Shaping a minibinder for an ArsR family regulator

A tryptophan sits in a helix of this target, a short way along from a run of other aromatic side chains. The target is a bacterial ArsR family transcriptional regulator, possibly just one domain of it, and the binder is an 86-residue miniprotein. Every structure and binding outcome here comes from computation, not experiment.

Target sequence: MQRTLLTLAEPNRFNIVELLKKGPKSVGDIVQALGISQPHVSRHLRILSEVGIVSSRREAQLRIYSLEAGPFQELDEWFDSFSVLWEERFDQFETYMLDYKKKEEL

Starting binder: GSLKIFPFLLKKKDENGELPAKLLIFVVEPDDDDGRYLVLFKIYKEGGKSRMYLALFDSEEEASDFLEEIKEFFEDNEVAEEEEDQ

Co-folded model of the target and the binder:
């Protein structure tokens, strides 16, 4: 989950994800839509693929990239893990987040 | 570099005094100069409907301005306290 957030906090990778929400795209389609060089697009796609945000398949001589739902489903579940806030128990939430920050401090 | 997450819980009552939505917001600070501020939030409505949103900002100021706009939209409801890193 933290890797997903850090990966998306880069403008080019964020924009690739926004584009892929519209459907699968070839590398060439992404290059044309974003106006950045193919080596840069390919690097960002590799990074996105390594964290599981995108996947690819070969279709003839093209490599087609698609958005994967898994990392976003994990984010959605993470939001829902704070259900105590819906029960108006801010003290429990505050304690939970302070413990979470200590785990991430390193 | 560090990842910092600042949770905000905002609630809004409608004109009938019901609580039709709750908003949970997290702000992710970049861990280097090339990163951007990522704001993610989820709106929870009665009936189990929910939607998750992500927004990217070039600076802390822009992210802070967005948060203030959202807080003003929810000003008739409880506002979660902002936590600071140590």

That tryptophan is W86, and its aromatic neighbours are W78, F79 and F82. The binder starts with its strands laid against these and against the target's L5, A9, P11 and F14. Each step makes substitutions in the running best binder and is compared with it.

Would F26→W/K42→W be predicted to help or hurt the interaction? Hurt, and badly. The binder's F26, on strand 2, rests against the target's W78, F79, F82 and M97, while its K42, on strand 3, forms salt bridges with the target's D76 and D80. The variant has no reliable placement on the target. Crowding and lost charge pairing are both plausible causes, but this step cannot separate them.

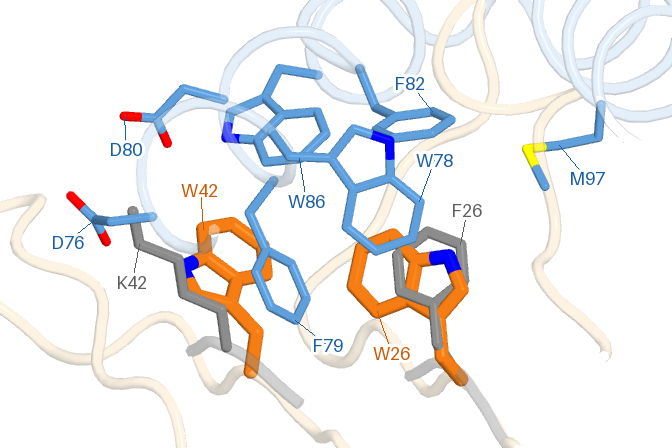
F26→W/K42→W near the target's D76, W78, F79, D80 and F82, with old side chains gray, new ones orange and target residues blue. In every panel, a dashed line is a polar contact in that particular model; only those that persist from model to model count as bonds in the text.

Is predicted binding tighter or looser after L38→F? Much looser. On strand 3, the binder's L38 nestles against the target's L5 and F14, and with phenylalanine the model no longer settles on a convincing complex. Both side chains are hydrophobic, so the larger, stiffer ring is probably a poor fit.

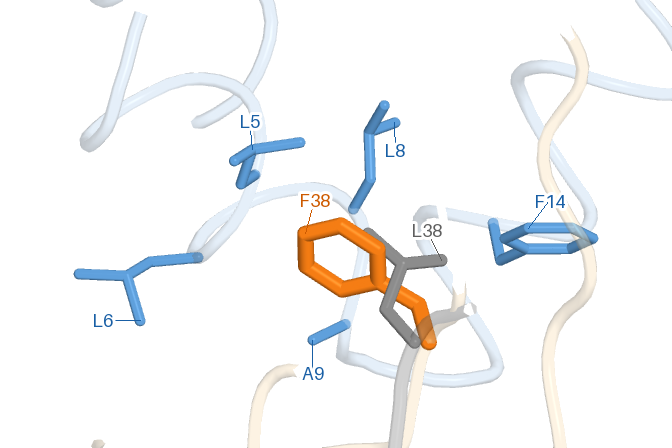
L38→F beside the target's L5, A9 and F14.

With a budget only for predicted gains, does M52→Q/L56→N qualify? It doesn't; predicted binding falls steeply. The binder's loop residue M52 covers the target's L75 and F79, and its L56, on strand 4, covers the target's A9, P11 and F14. With amides in both places, no dependable pose emerges. Burying polar groups against these nonpolar patches is likely costly, though either substitution could be responsible.

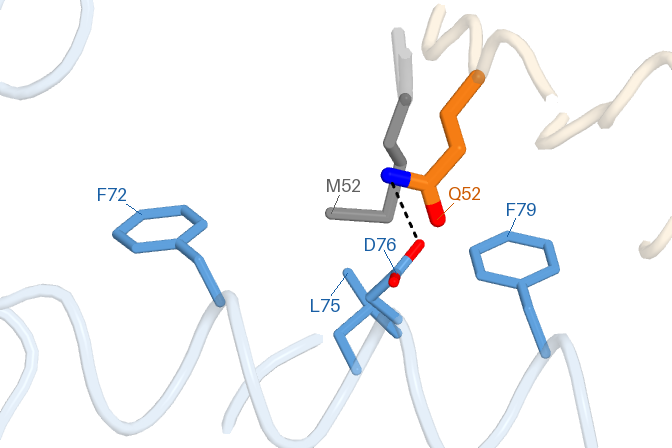
M52→Q among the target's F72, L75, D76 and F79.

Should we expect K13→Y/F41→W to help or hurt? Help, by the prediction, and this pair becomes the running best. Binder position 13, in a loop, has no lasting target contact before or after, and position 41, on strand 3, only grazes the target's F79 with either ring. The binder shifts on the target, but the contacts do not explain the gain.

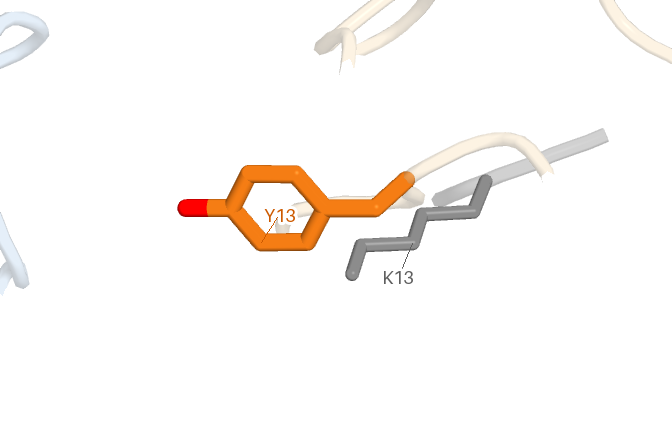
K13→Y, with no target residue near enough to draw.

Tighter or looser in the model after L40→K? Far looser. The binder's L40, on strand 3, lies against the target's L5, L75 and F79, and the lysine variant cannot be placed with confidence. This hydrophobic patch probably offers a buried charge nothing to replace the water it gives up.

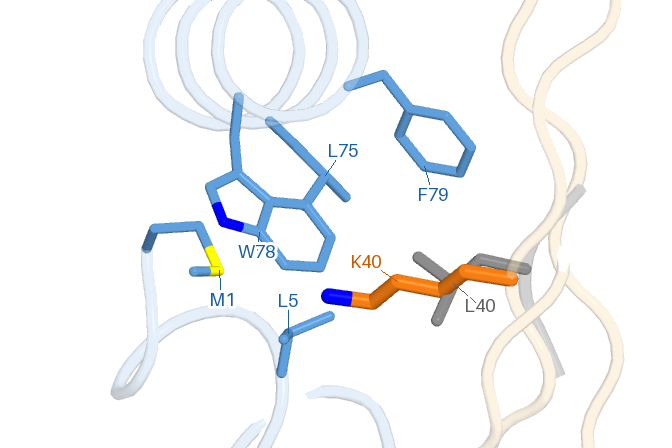
L40→K facing the target's L5, L75 and F79.

If only predicted improvements are worth making, does K4→R/L56→Y qualify? No; predicted binding drops sharply. Binder loop position 4 stays out of steady contact. At position 56, tyrosine keeps the target's P11 and F14 but loses A9 and E10. The binder's L38 picks up the target's A9, while its L40 loses L75. The bulky ring may unsettle the neighbouring packing, although it is not tested alone.

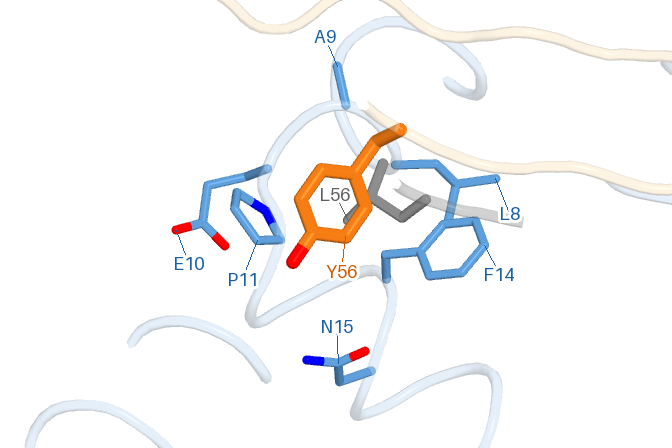
L56→Y next to the target's A9, E10, P11 and F14.

Does the model expect L9→K to help or hurt? Hurt. On strand 1, the binder's L9 leans on the target's W86, and lysine does too, in a shifted pose. The contacts alone leave the loss unexplained, but a flexible, charged chain may cover the indole less well than leucine.

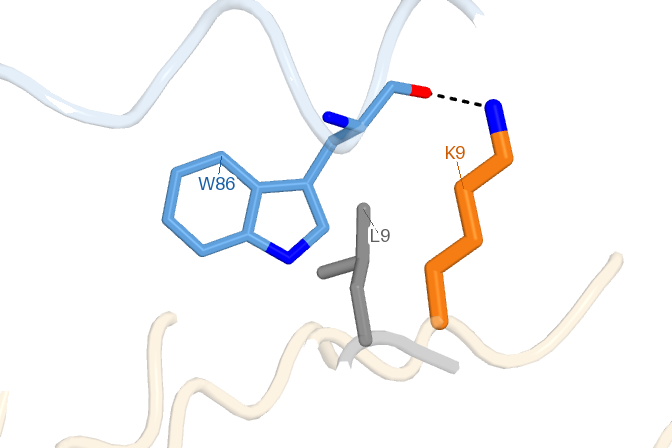
L9→K beside the target's W86.

Is binding computed to be tighter or looser after F26→I? Tighter, and the running best takes on I26. Isoleucine meets the same target residues as phenylalanine: W78, F79 and F82. As the pose shifts, the binder's I5 gains the target's F82 and its P7 gains W86, while its L3 trades the target's Q2, L5 and L6 for W78. A smaller, branched side chain may let the sheet sit more snugly against the aromatic helix.

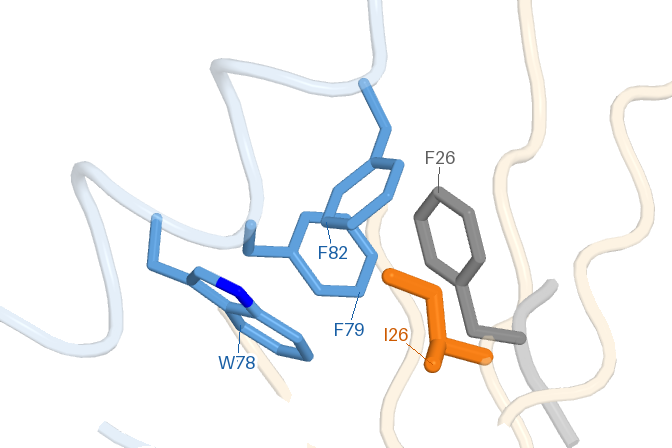
F26→I against the target's W78, F79 and F82.

Does K42→I earn a place in a budget reserved for predicted gains? It doesn't; computed binding is far weaker. The binder's lysine lays its chain on the target's F79 and pairs its charge with D76 and D80. Isoleucine cannot make those salt bridges, and no trustworthy pose is found. Like the earlier tryptophan variant, it suggests that this position needs its positive charge.

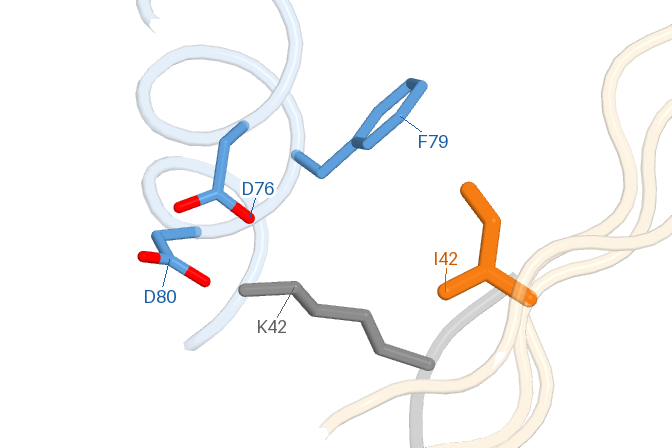
K42→I near the target's D76, F79 and D80.

Would E78→K help or hurt predicted binding? Neither, really, so the running best stands. This binder loop residue is near the target's like-charged E88 in the starting design, but by now neither glutamate nor lysine holds a steady contact. The pose moves, yet the reversal seems to have little to act on.

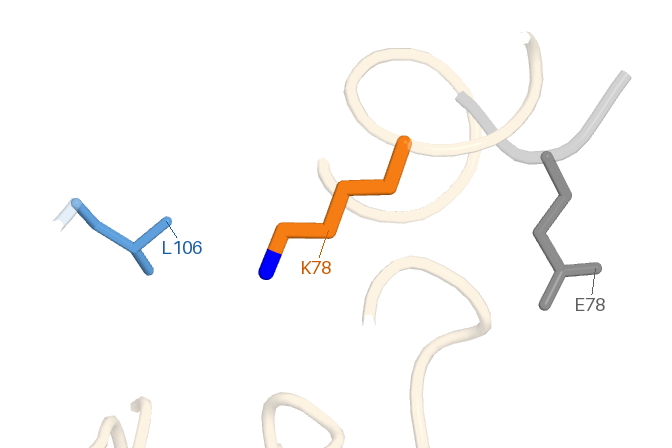
E78→K with the target's L106.

Does the prediction come out tighter or looser after I43→T? Much looser. Neither side chain at this strand 3 position keeps contact with the target, though the pose shifts and the binder's D31 leaves the target's L6. That hardly explains so large a loss. Side chains alternate sides along a strand, so I43 may face away from the target and support the binder's own fold.

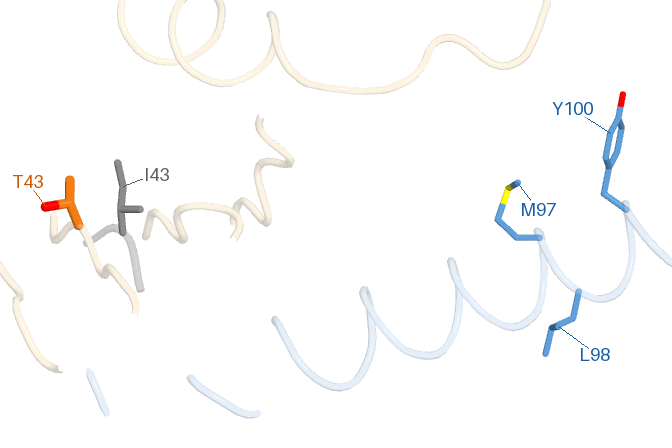
I43→T with the target's M97, L98 and Y100.

When only predicted gains get funded, does P7→I/A55→R qualify? It qualifies; predicted binding rises, and both substitutions join the running best. On strand 1, the binder's P7 touches the target's W86, whereas I7 packs against F82, L85 and L98 and hydrogen bonds, backbone to backbone, with Y96. Position 55, on strand 4, just brushes the target's F14 either way. In the shifted pose, the binder's F8 gains the target's T95, its I5 gains W78, and its L3 swaps W78 for Q2.

Proline lacks the backbone NH used in strand pairing, so removing it may help the binder pair with the target's strand. That is an inference, since R55 arrives at the same time.

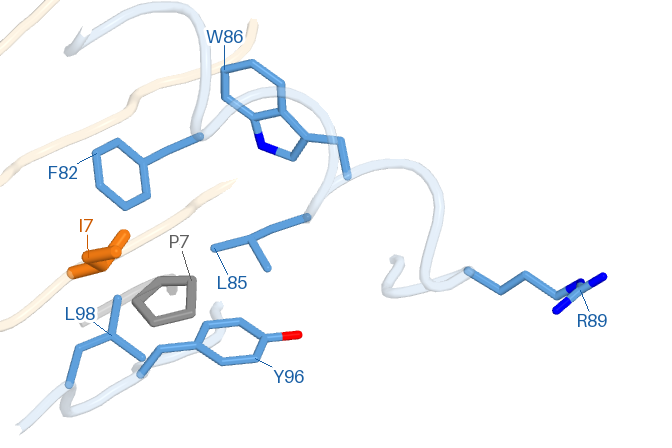
P7→I among the target's F82, L85, W86, Y96 and L98.

Is R36→K/L40→I expected to help or hurt? Hurt considerably, in the model. At binder loop position 36, lysine preserves the backbone hydrogen bond to the target's A9 and the packing on P11. I40 retains the target's F79 but loses L5 and L75. The binder's M52 also loses the target's F79, and its G1 loses a hydrogen bond to Q2. The contacts point toward position 40, where branching near the backbone may shorten the reach, though the pair leaves this unproven.

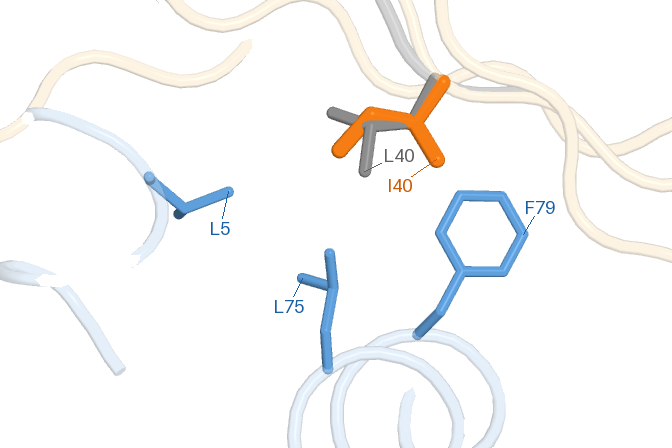
L40→I facing the target's L5, L75 and F79.

Tighter or looser predicted binding after I7→T/I26→F? Far looser. The binder's T7 loses the packing on the target's F82, L85 and L98 and the backbone bond to Y96, while F26 keeps the partners of I26. The pose shifts: the binder's L9 trades the target's L85 for F90, its F8 loses T95 and its G1 loses Q2, though its Y44 gains a hydrogen bond to the target's F79 backbone. Threonine has a backbone NH, so position 7 probably needs hydrophobic bulk too, but undoing the favourable F26→I may account for some of the loss.

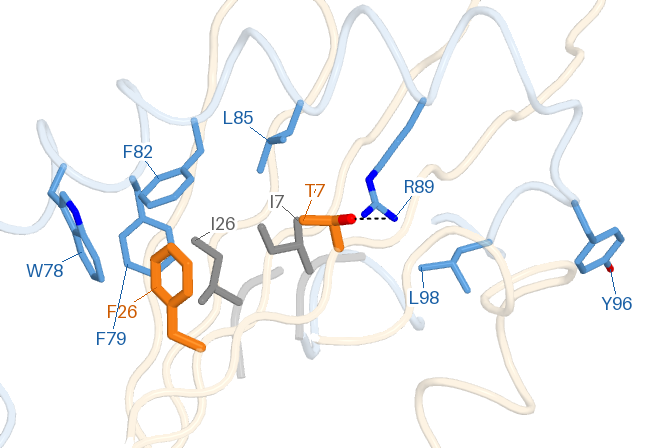
I7→T/I26→F near the target's W78, F79, F82, L85, Y96 and L98.

On a budget limited to predicted improvements, does F6→Q/K11→E qualify? It doesn't; predicted binding is flat. On strand 1, the binder's F6 touches the target's M97, and its K11 packs on W86, F90 and D91, hydrogen bonds to the F90 backbone and forms a salt bridge with D91. Neither replacement holds a steady contact, and the binder's I7 and F8 lose the target's L98 and T95 respectively. The contacts do not explain the level result; perhaps these interactions contribute little.

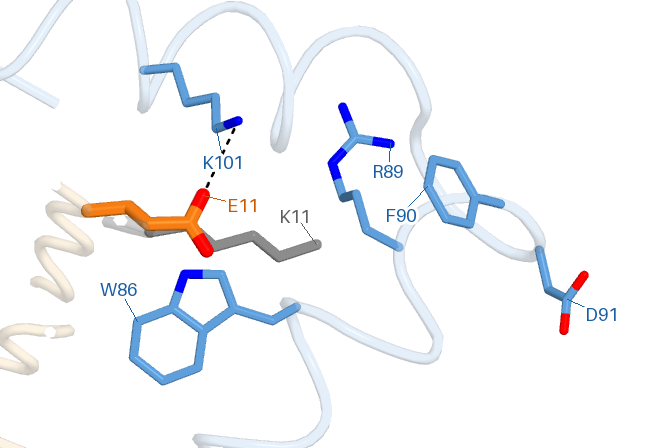
K11→E near the target's W86, F90 and D91.

Would K4→N/L9→V help or hurt, as modelled? Hurt. The binder's K4 skims the target's L98 and D99, while N4 packs on M97. V9 keeps the target's L85 and W86 but loses the Y96 packing and the backbone bond to E94 that L9 now makes. The binder's K11 also loses packing on the target's D91, and its D31 loses L6. Valine may be too short, which fits a preference for leucine over lysine as well, though N4 could contribute.

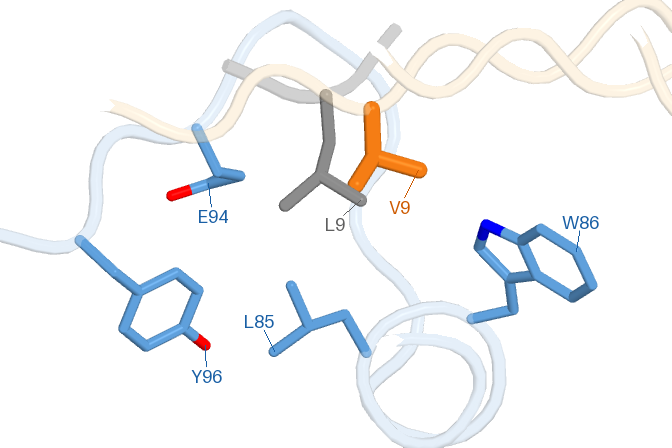
L9→V beside the target's L85, W86, E94 and Y96.

The best design overall carries P7→I/K13→Y/F26→I/F41→W/A55→R. It is predicted to bind far better than the start, with a confidently modelled interface.

Final binder: GSLKIFIFLLKKYDENGELPAKLLIIVVEPDDDDGRYLVLWKIYKEGGKSRMYLRLFDSEEEASDFLEEIKEFFEDNEVAEEEEDQ

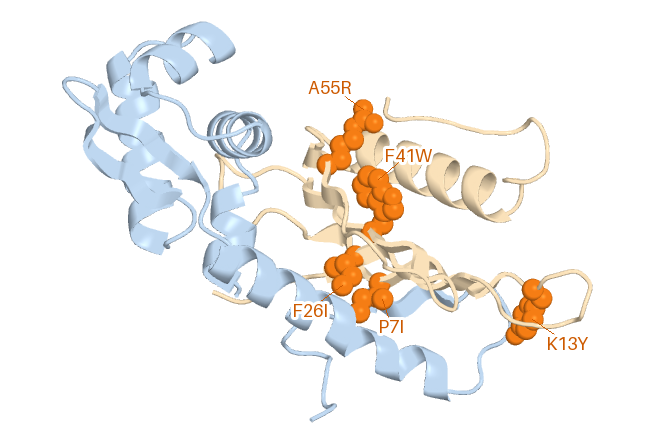
The final complex, with the target pale blue, the binder pale orange and side chains that differ from the start as orange spheres.

The predictions favor a binder sheet whose aliphatic side chains fit the target's hydrophobic helices closely. That means isoleucine at binder position 26 against the target's W78, F79 and F82, leucine at 38 against L5 and F14, and leucine at 40 against L5, L75 and F79. At the edge, they favor lysine at binder position 42, facing the target's D76 and D80.

They also favor a first strand that pairs with the target's E94 to L98 strand, with the binder's I7 and L9 covering the target's F82, L85 and W86. Support for the binder's I7, M52 and L56 comes only from paired substitutions. The predictions argue against larger rings in the snug positions, charged or polar groups on the hydrophobic patches, and assuming that a residue such as the binder's I43 is free to change because it holds no target contact.